Tuning a nanobody against a DUF2789 protein

The target was a DUF2789 domain-containing protein from Alteromonadaceae, possibly just one domain of it. Every structure and binding outcome here comes from computation rather than measurement.

Target sequence: MENYHTTMGDLFEQLGLGGEERDILAFIDEHKGLRQGVHIEDAEFWTKSQAGFIKNALLEDAEWAELIDQLNTRIR

Starting nanobody: QVQLVESGGGSVQAGGSLRLSCAASGRSISLYSMAWFRQAPGKERENVAVINGIGARTYYAESVKGRFTISRDNAKNTVYLQMNSLKPEDTAVYYCAAFRGRFGLIDNPDNVDYWGQGTQVTVSS

Co-folded model of the target and the binder:
């Protein structure tokens, strides 16, 4: 039986954002330019709940952390 | 590992209300979407409500829309199902579930990461 694997769309839906490819691209375009000295969990554009999710995911969940690292690369 | 324990089930007359709770332990459920499923005797298990990790998005089966409300309290690591205007056809074992994928994927229960043990709800006419 094949296991489900987590996608960027899944991450965005957990954050209460649109999870379609166009939504992901629009988010990245809107927020592109995050400075190298700012950790992604500390970015100003997150709500408190979103930042909390990002922080906990980086500490506790390798699948979410991998996707967050991909987002981090794309948004700078 | 996440352990899920449902409570709040019981018997109620039609038109009544019940509130189900699902207490999670082992790790935070804030990183998971949560759902309630139910299984009536002789029927397949069906999804009735879903809520995403941060609590901003919900989904309800048409048969319960307007009557049931899912909510979560991530600080208490708990998910709730408020069931109002109960009908005899709502009689079932109700299960709490945790998953990380998209809402539509859990129509196949094999895509659920963790299940609770279930709590019985009986609605008499």
């Amino acid at each position: 039986m094949e296991n489900y694997h987590t996608t960027m769309g899944d991450l965005f839906e957990q954050l209460g954002l649109g999870g379609e490819e166009r939504d992901i691209l629009a988010f990245i375009d809107e927020h592109k330019g995050l400075r190298q000295g700012v950790h992604i969990e500390d970015a100003e554009f997150w709500t408190k709940s979103q930042a909390g999710f990002i922080k906990n995911a980086l500490l506790e969940d390798a699948e979410w952390a991998e996707l967050i690292d991909q987002l981090n690369t794309r948004i700078r | 590992q996440v352990q899920l324990v449902e409570s709040g089930g019981g018997s109620v007359q039609a038109g009544g209300s019940l509130r189900l709770s699902c207490a999670a332990s082992g790790r935070s459920i804030s990183l998971y979407s949560m759902a309630w499923f139910r299984q009536a005797p002789g029927k397949e298990r069906e999804n009735v409500a879903v809520i995403n990790g941060i609590g901003a998005r919900t989904y309800y089966a048409e048969s319960v829309k307007g009557r049931f409300t899912i909510s979560r309290d991530n600080a208490k690591n708990t998910v709730y199902l408020q069931m109002n205007s109960l009908k005899p056809e709502d009689t079932a074992v109700y299960y709490c579930a945790a998953f990380r994928g998209r809402f539509g994927l859990i129509d196949n229960p094999d895509n659920v990461d963790y299940w609770g043990q279930g709590t019985q709800v009986t609605v008499s006419s």

Residues are numbered sequentially along each chain, not by an antibody scheme. In the starting model, CDR1 rested L31 against target F53, N56, A57 and W64. CDR2 set I54 against target L15, S49 and F53. From CDR3, R100 formed salt bridges with target D61 and E63, and all three loops hydrogen-bonded to target Q14. Each trial mutated the parent sequence, meaning the best design up to that point.

1. The first trial was L31→W/R57→N/R100→Y. Besides the L31 and R100 contacts above, it involved R57 of CDR2, which lay against target G16 and hydrogen-bonded to the target's L17 backbone. Predicted affinity fell sharply, and no reliable pose emerged. Tryptophan may have crowded the leucine's site, and tyrosine lacked the charge for salt bridges, but the effects could not be separated.

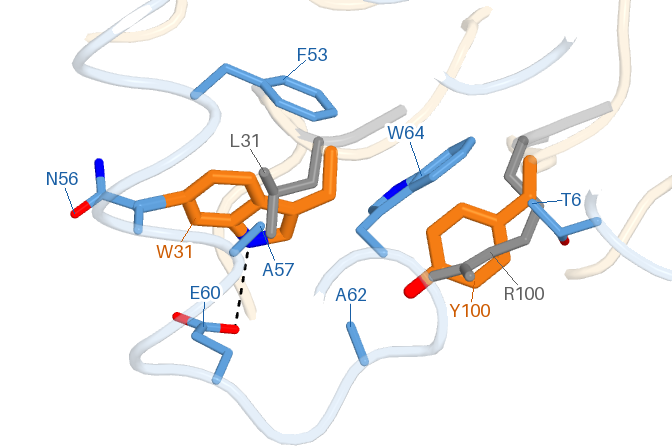
L31→W and R100→Y near target F53, N56 and W64, with old side chains gray, new ones orange and target residues blue. Only one of the repeated predictions is pictured each time, with dashes for its possible hydrogen bonds; only those that persist from model to model count as bonds in the text.

2. R57→M changed only that CDR2 arginine beside target G16 and L17. It came out ahead in the prediction and became the parent sequence. Methionine kept the G16 contact and gave up the hydrogen bond, while binder F103 gained a backbone hydrogen bond to target E13. A flexible, uncharged side chain was apparently enough to cover the glycine.

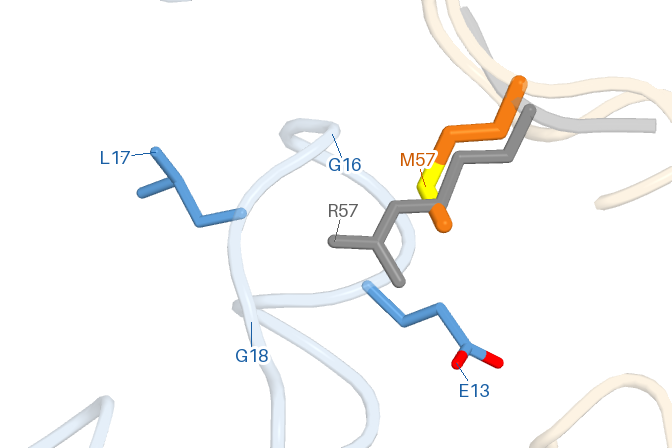
R57→M beside target E13, G16 and L17.

3. Next came S30→E/Y32→S/R102→N. In CDR1, S30 grazed target F53 and N56, and Y32 grazed target Q14. R102 of CDR3 leaned on target E13 and paired with E20. The set was computed to be highly unfavorable, leaving the pose uncertain. Removing a positive charge and adding a negative one probably suited this acidic target poorly.

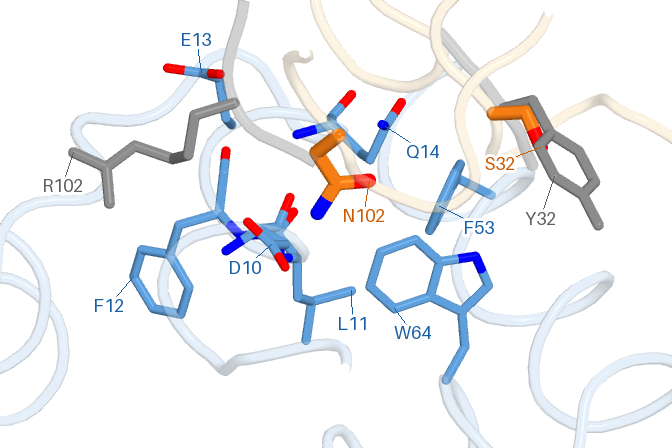
R102→N and Y32→S overlaid on the parent's pose, near target D10, E13 and Q14.

4. D107→V replaced a CDR3 aspartate with no lasting target contact. Predicted affinity hardly moved, and the parent sequence stayed. Valine made no steady contact either, although binder R102 lost its salt bridge to target E20 and binder L105 left target Y4.

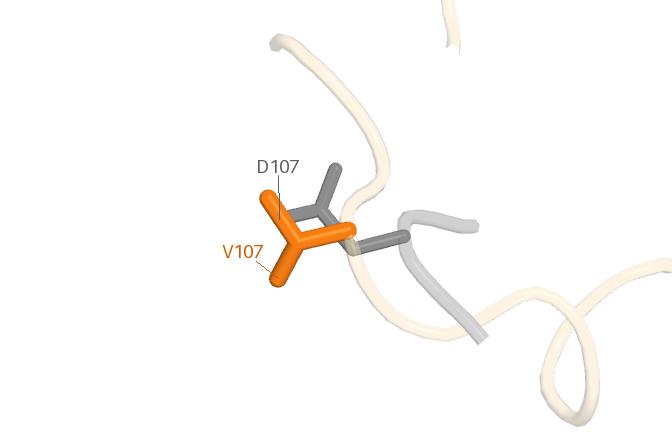
D107→V, with no target residue close enough to draw.

5. R27→T/R100→N/D110→I altered CDR1 and CDR3. Both arginines paired with target D61, and R100 also reached target T6, Q14, E63 and W64. D110 only brushed target M1. The variant finished far behind in the prediction, with no trustworthy placement. Losing both positive partners of D61 was a plausible cause.

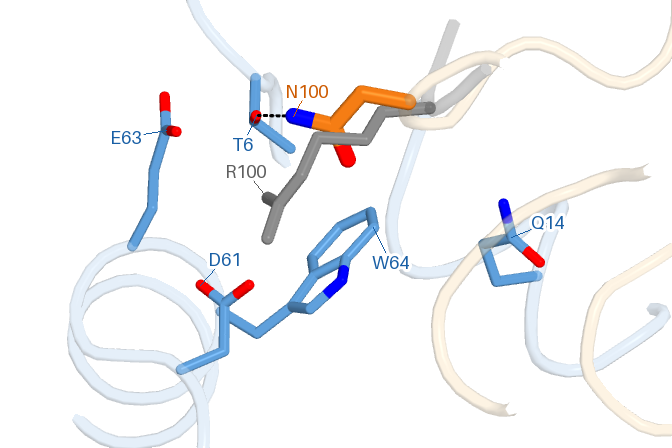
R100→N near target D61, E63 and W64.

6. In L31→D/M57→L/F103→I, the original residues lay against the target's F53 and W64 patch, covered its G16 and hydrogen-bonded to its E13, respectively. These mutations were expected to hurt badly, and the model could not settle on a complex. Aspartate at 31 was a natural suspect, since it would put a charge against aromatic rings and close to target acids.

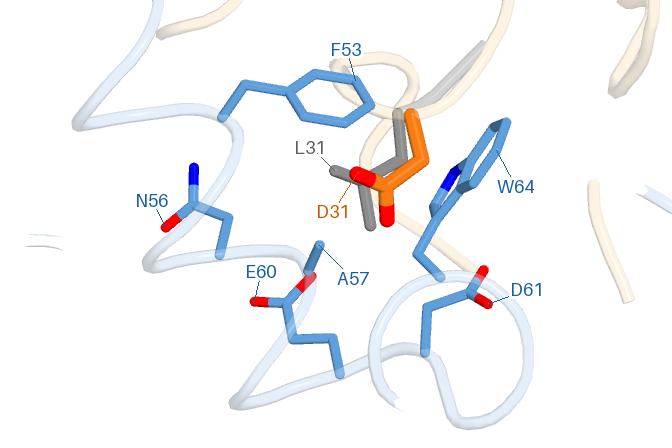
L31→D overlaid on the parent's pose, near target F53, D61 and W64.

7. S28→A/L31→P/Y32→S stayed within CDR1. S28 had no regular partner, Y32 skimmed target Q14, and L31 added a backbone hydrogen bond to target W64 to its packing. Predicted affinity dropped steeply, without a dependable pose. Proline restricts the backbone and may have bent the loop away from that patch.

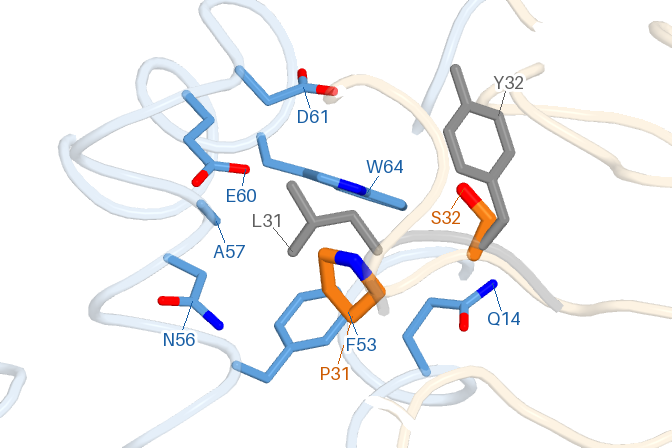
L31→P and Y32→S overlaid on the parent's pose, near target Q14, F53 and W64.

8. A56→S/R100→K/G104→S combined two positions without steady contacts, in CDR2 and CDR3, with the arginine facing target D61 and E63. The combination was computed to be favorable and became the parent sequence. Lysine kept the salt bridges, the W64 packing and the backbone bond to Q14, but not the hydrogen bond to target T6. S56 just reached target G16, and S104 found no steady partner. Positive charge seemed to matter more than arginine itself, though the contacts did not explain the gain.

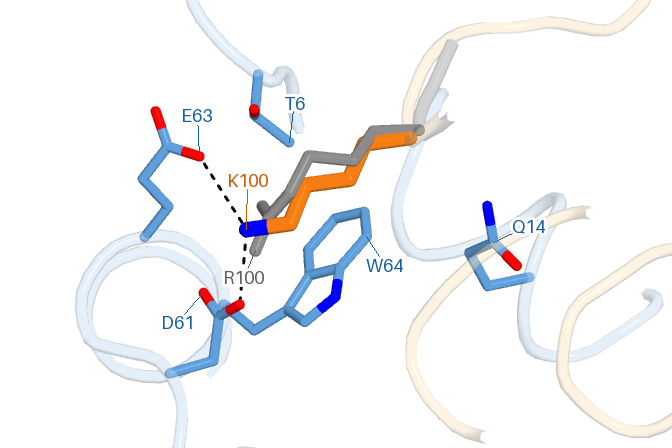
R100→K near target T6, D61, E63 and W64.

9. L31→I/I54→H/F99→L changed both residues that rested on target F53, plus a CDR3 phenylalanine at the edge of target Q14. It came out far behind in the prediction, and its binding mode was unresolved. Isoleucine branches earlier than leucine and histidine is more polar than isoleucine, so either could have spoiled the hydrophobic fit.

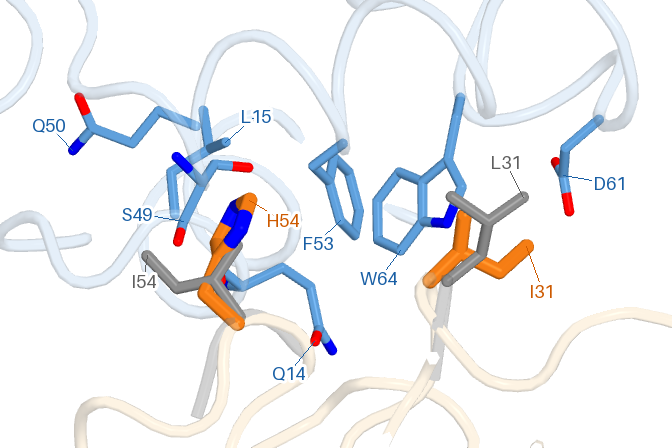
I54→H and L31→I overlaid on the parent's pose, near target L15, F53 and W64.

10. With I54→H/M57→T/G101→D, the mutations fell on the isoleucine against target L15, S49 and F53, the methionine over target G16, and a CDR3 glycine lightly touching target Y4, D10, E13 and Q14. The result was computed to be strongly unfavorable, with no credible pose. Histidine again might have disturbed packing, while aspartate would have faced like charges in little space.

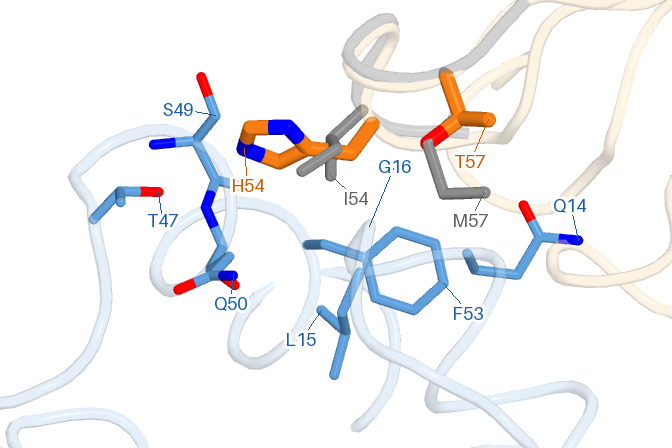
I54→H and M57→T overlaid on the parent's pose, near target L15, G16 and F53.

11. S33→A removed a CDR1 hydroxyl. The serine had hydrogen-bonded to target Q14 through both side chain and backbone. The prediction was essentially level, so the parent sequence was kept. Alanine retained the backbone bond, while binder K100 lost its own to Q14. The hydroxyl appeared dispensable.

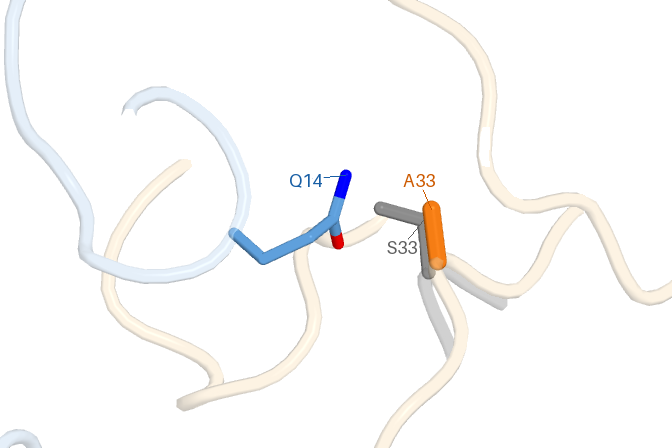
S33→A beside target Q14.

12. Y32→L/S56→L/M57→L placed leucines where the binder had grazed target Q14, grazed target G16 and rested on G16. Predicted affinity fell a long way, and no convincing complex formed in the model. Branched side chains may have fitted poorly over the glycine, though none was tested alone.

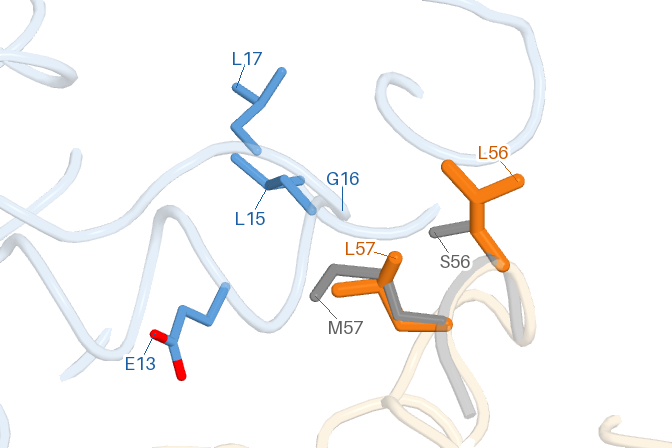
M57→L and S56→L near target E13, L15, G16 and L17.

13. S33→A/F103→A/D107→V joined two earlier mutations, at the Q14-bonded serine and the non-contacting aspartate, with one at F103, which lay on target E13 and bonded to it through the backbone. This set was expected to help and became the parent sequence. A33 and A103 kept their backbone bonds, and V107 stayed clear of the target. Binder G101 and S104 gained backbone bonds to target Q14 and E13, respectively, and R102 reached target G9. Binder K100 lost its Q14 bond, and L105 lost target Y4. Shedding the ring may have let CDR3 settle closer, but F103→A was never isolated.

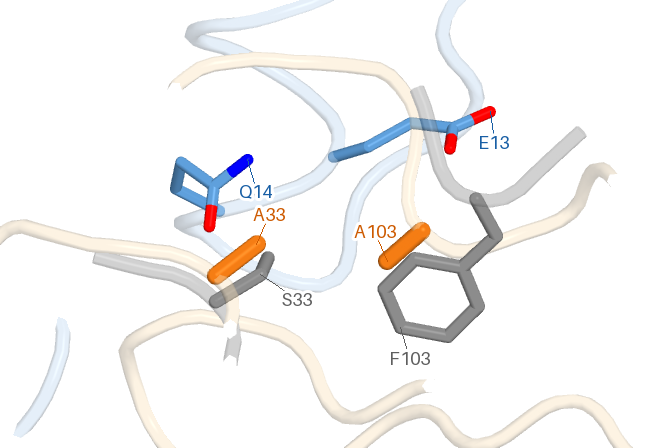
S33→A and F103→A beside target E13 and Q14.

14. Y32→R swapped the CDR1 tyrosine at the fringe of target Q14. It came out behind in the prediction. Arginine touched Q14 just as lightly, binder K100 regained its backbone bond there, and binder M57 lost contact with target E13. These shifts offered no clear explanation, but extra positive charge was evidently not favored everywhere.

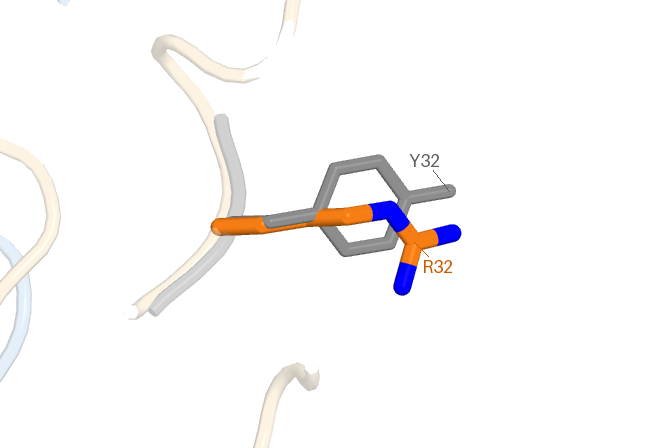
Y32→R, with no target residue near enough to show.

15. N52→D/I54→F/S104→T involved the CDR2 asparagine bonded to the target's E13 backbone, the isoleucine against target L15 and F53, and the CDR3 serine now bonded to E13. The mutations were expected to hurt severely, and the pose became unreliable. Aspartate cannot donate asparagine's side-chain hydrogen bond, and phenylalanine may have been too bulky.

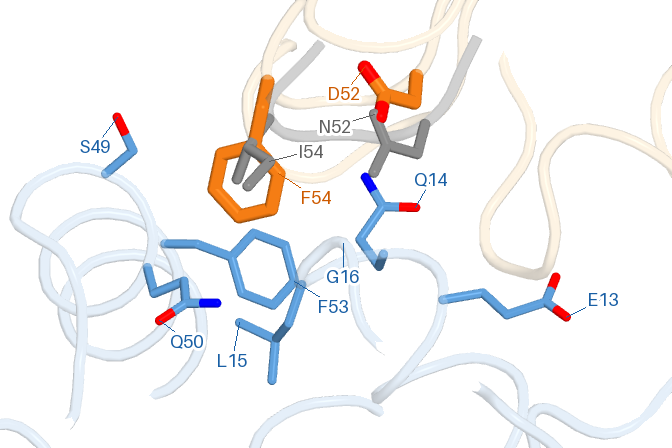
I54→F and N52→D near target E13, Q14, L15 and F53.

16. In A33→L/G53→V/R102→Y, A33 and the CDR2 glycine had both made backbone bonds to target Q14. R102 had touched target G9, D10 and G19 and formed salt bridges with E13 and E20. Predicted affinity plunged, and the nanobody could not be placed with confidence. Crowding around Q14 and the lost charge were both plausible reasons.

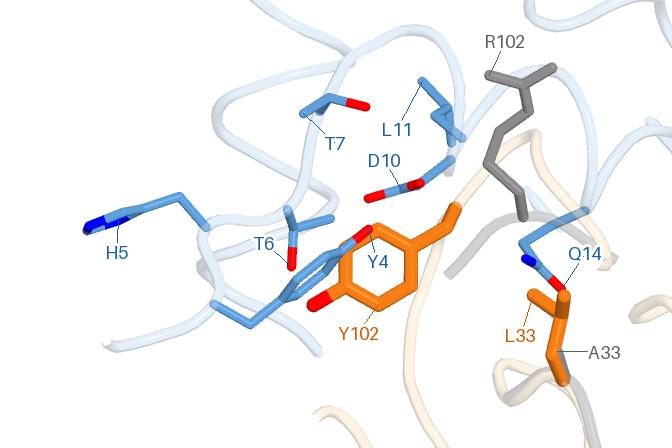
R102→Y and A33→L overlaid on the parent's pose, near target Y4, D10 and Q14.

17. R27→V/G53→K/S56→L replaced the arginine bonded to target E60 and D61, the glycine beside target Q14 and the serine near target G16. It trailed far behind in the prediction, with no well-defined pose. Valine could not form the salt bridge, and lysine probably had no room where glycine had been.

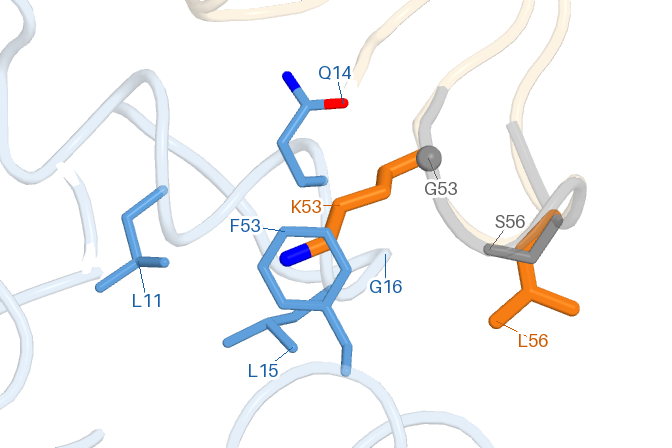
G53→K and S56→L overlaid on the parent's pose, near target Q14, L15, G16 and F53.

The best design overall came from trial 13 and carried S33→A/A56→S/R57→M/R100→K/F103→A/G104→S/D107→V. Its predicted affinity was far above that of the start, and its interface was modelled with confidence.

Final nanobody: QVQLVESGGGSVQAGGSLRLSCAASGRSISLYAMAWFRQAPGKERENVAVINGIGSMTYYAESVKGRFTISRDNAKNTVYLQMNSLKPEDTAVYYCAAFKGRASLIVNPDNVDYWGQGTQVTVSS

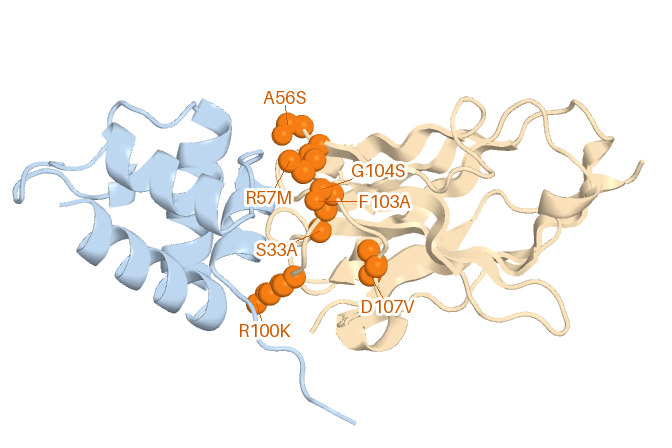
The whole final complex, with the target pale blue, the binder pale orange and side chains that differ from the start as orange spheres.

The predictions favored a binder that surrounded target E13 and Q14 with hydrogen bonds, from N52 and S104 and from the backbones of positions 33, 53, 54, 101 and 103. Small residues at 33, 53, 101 and 103 suited that close approach. Binder L31 and I54 supplied aliphatic packing around target F53, and methionine was preferred to arginine at 57, over target G16. Positive side chains at binder 27, 100 and 102 met the target's acids: D61 and E63 at one site, E13 and E20 at another.

The predictions disfavored variants that removed those charges, added acids at the interface, reshaped L31 or I54, enlarged the small residues around target Q14, or put arginine at binder 32. Apart from the last, these warnings came from combined mutations, so they are weaker evidence about any single position.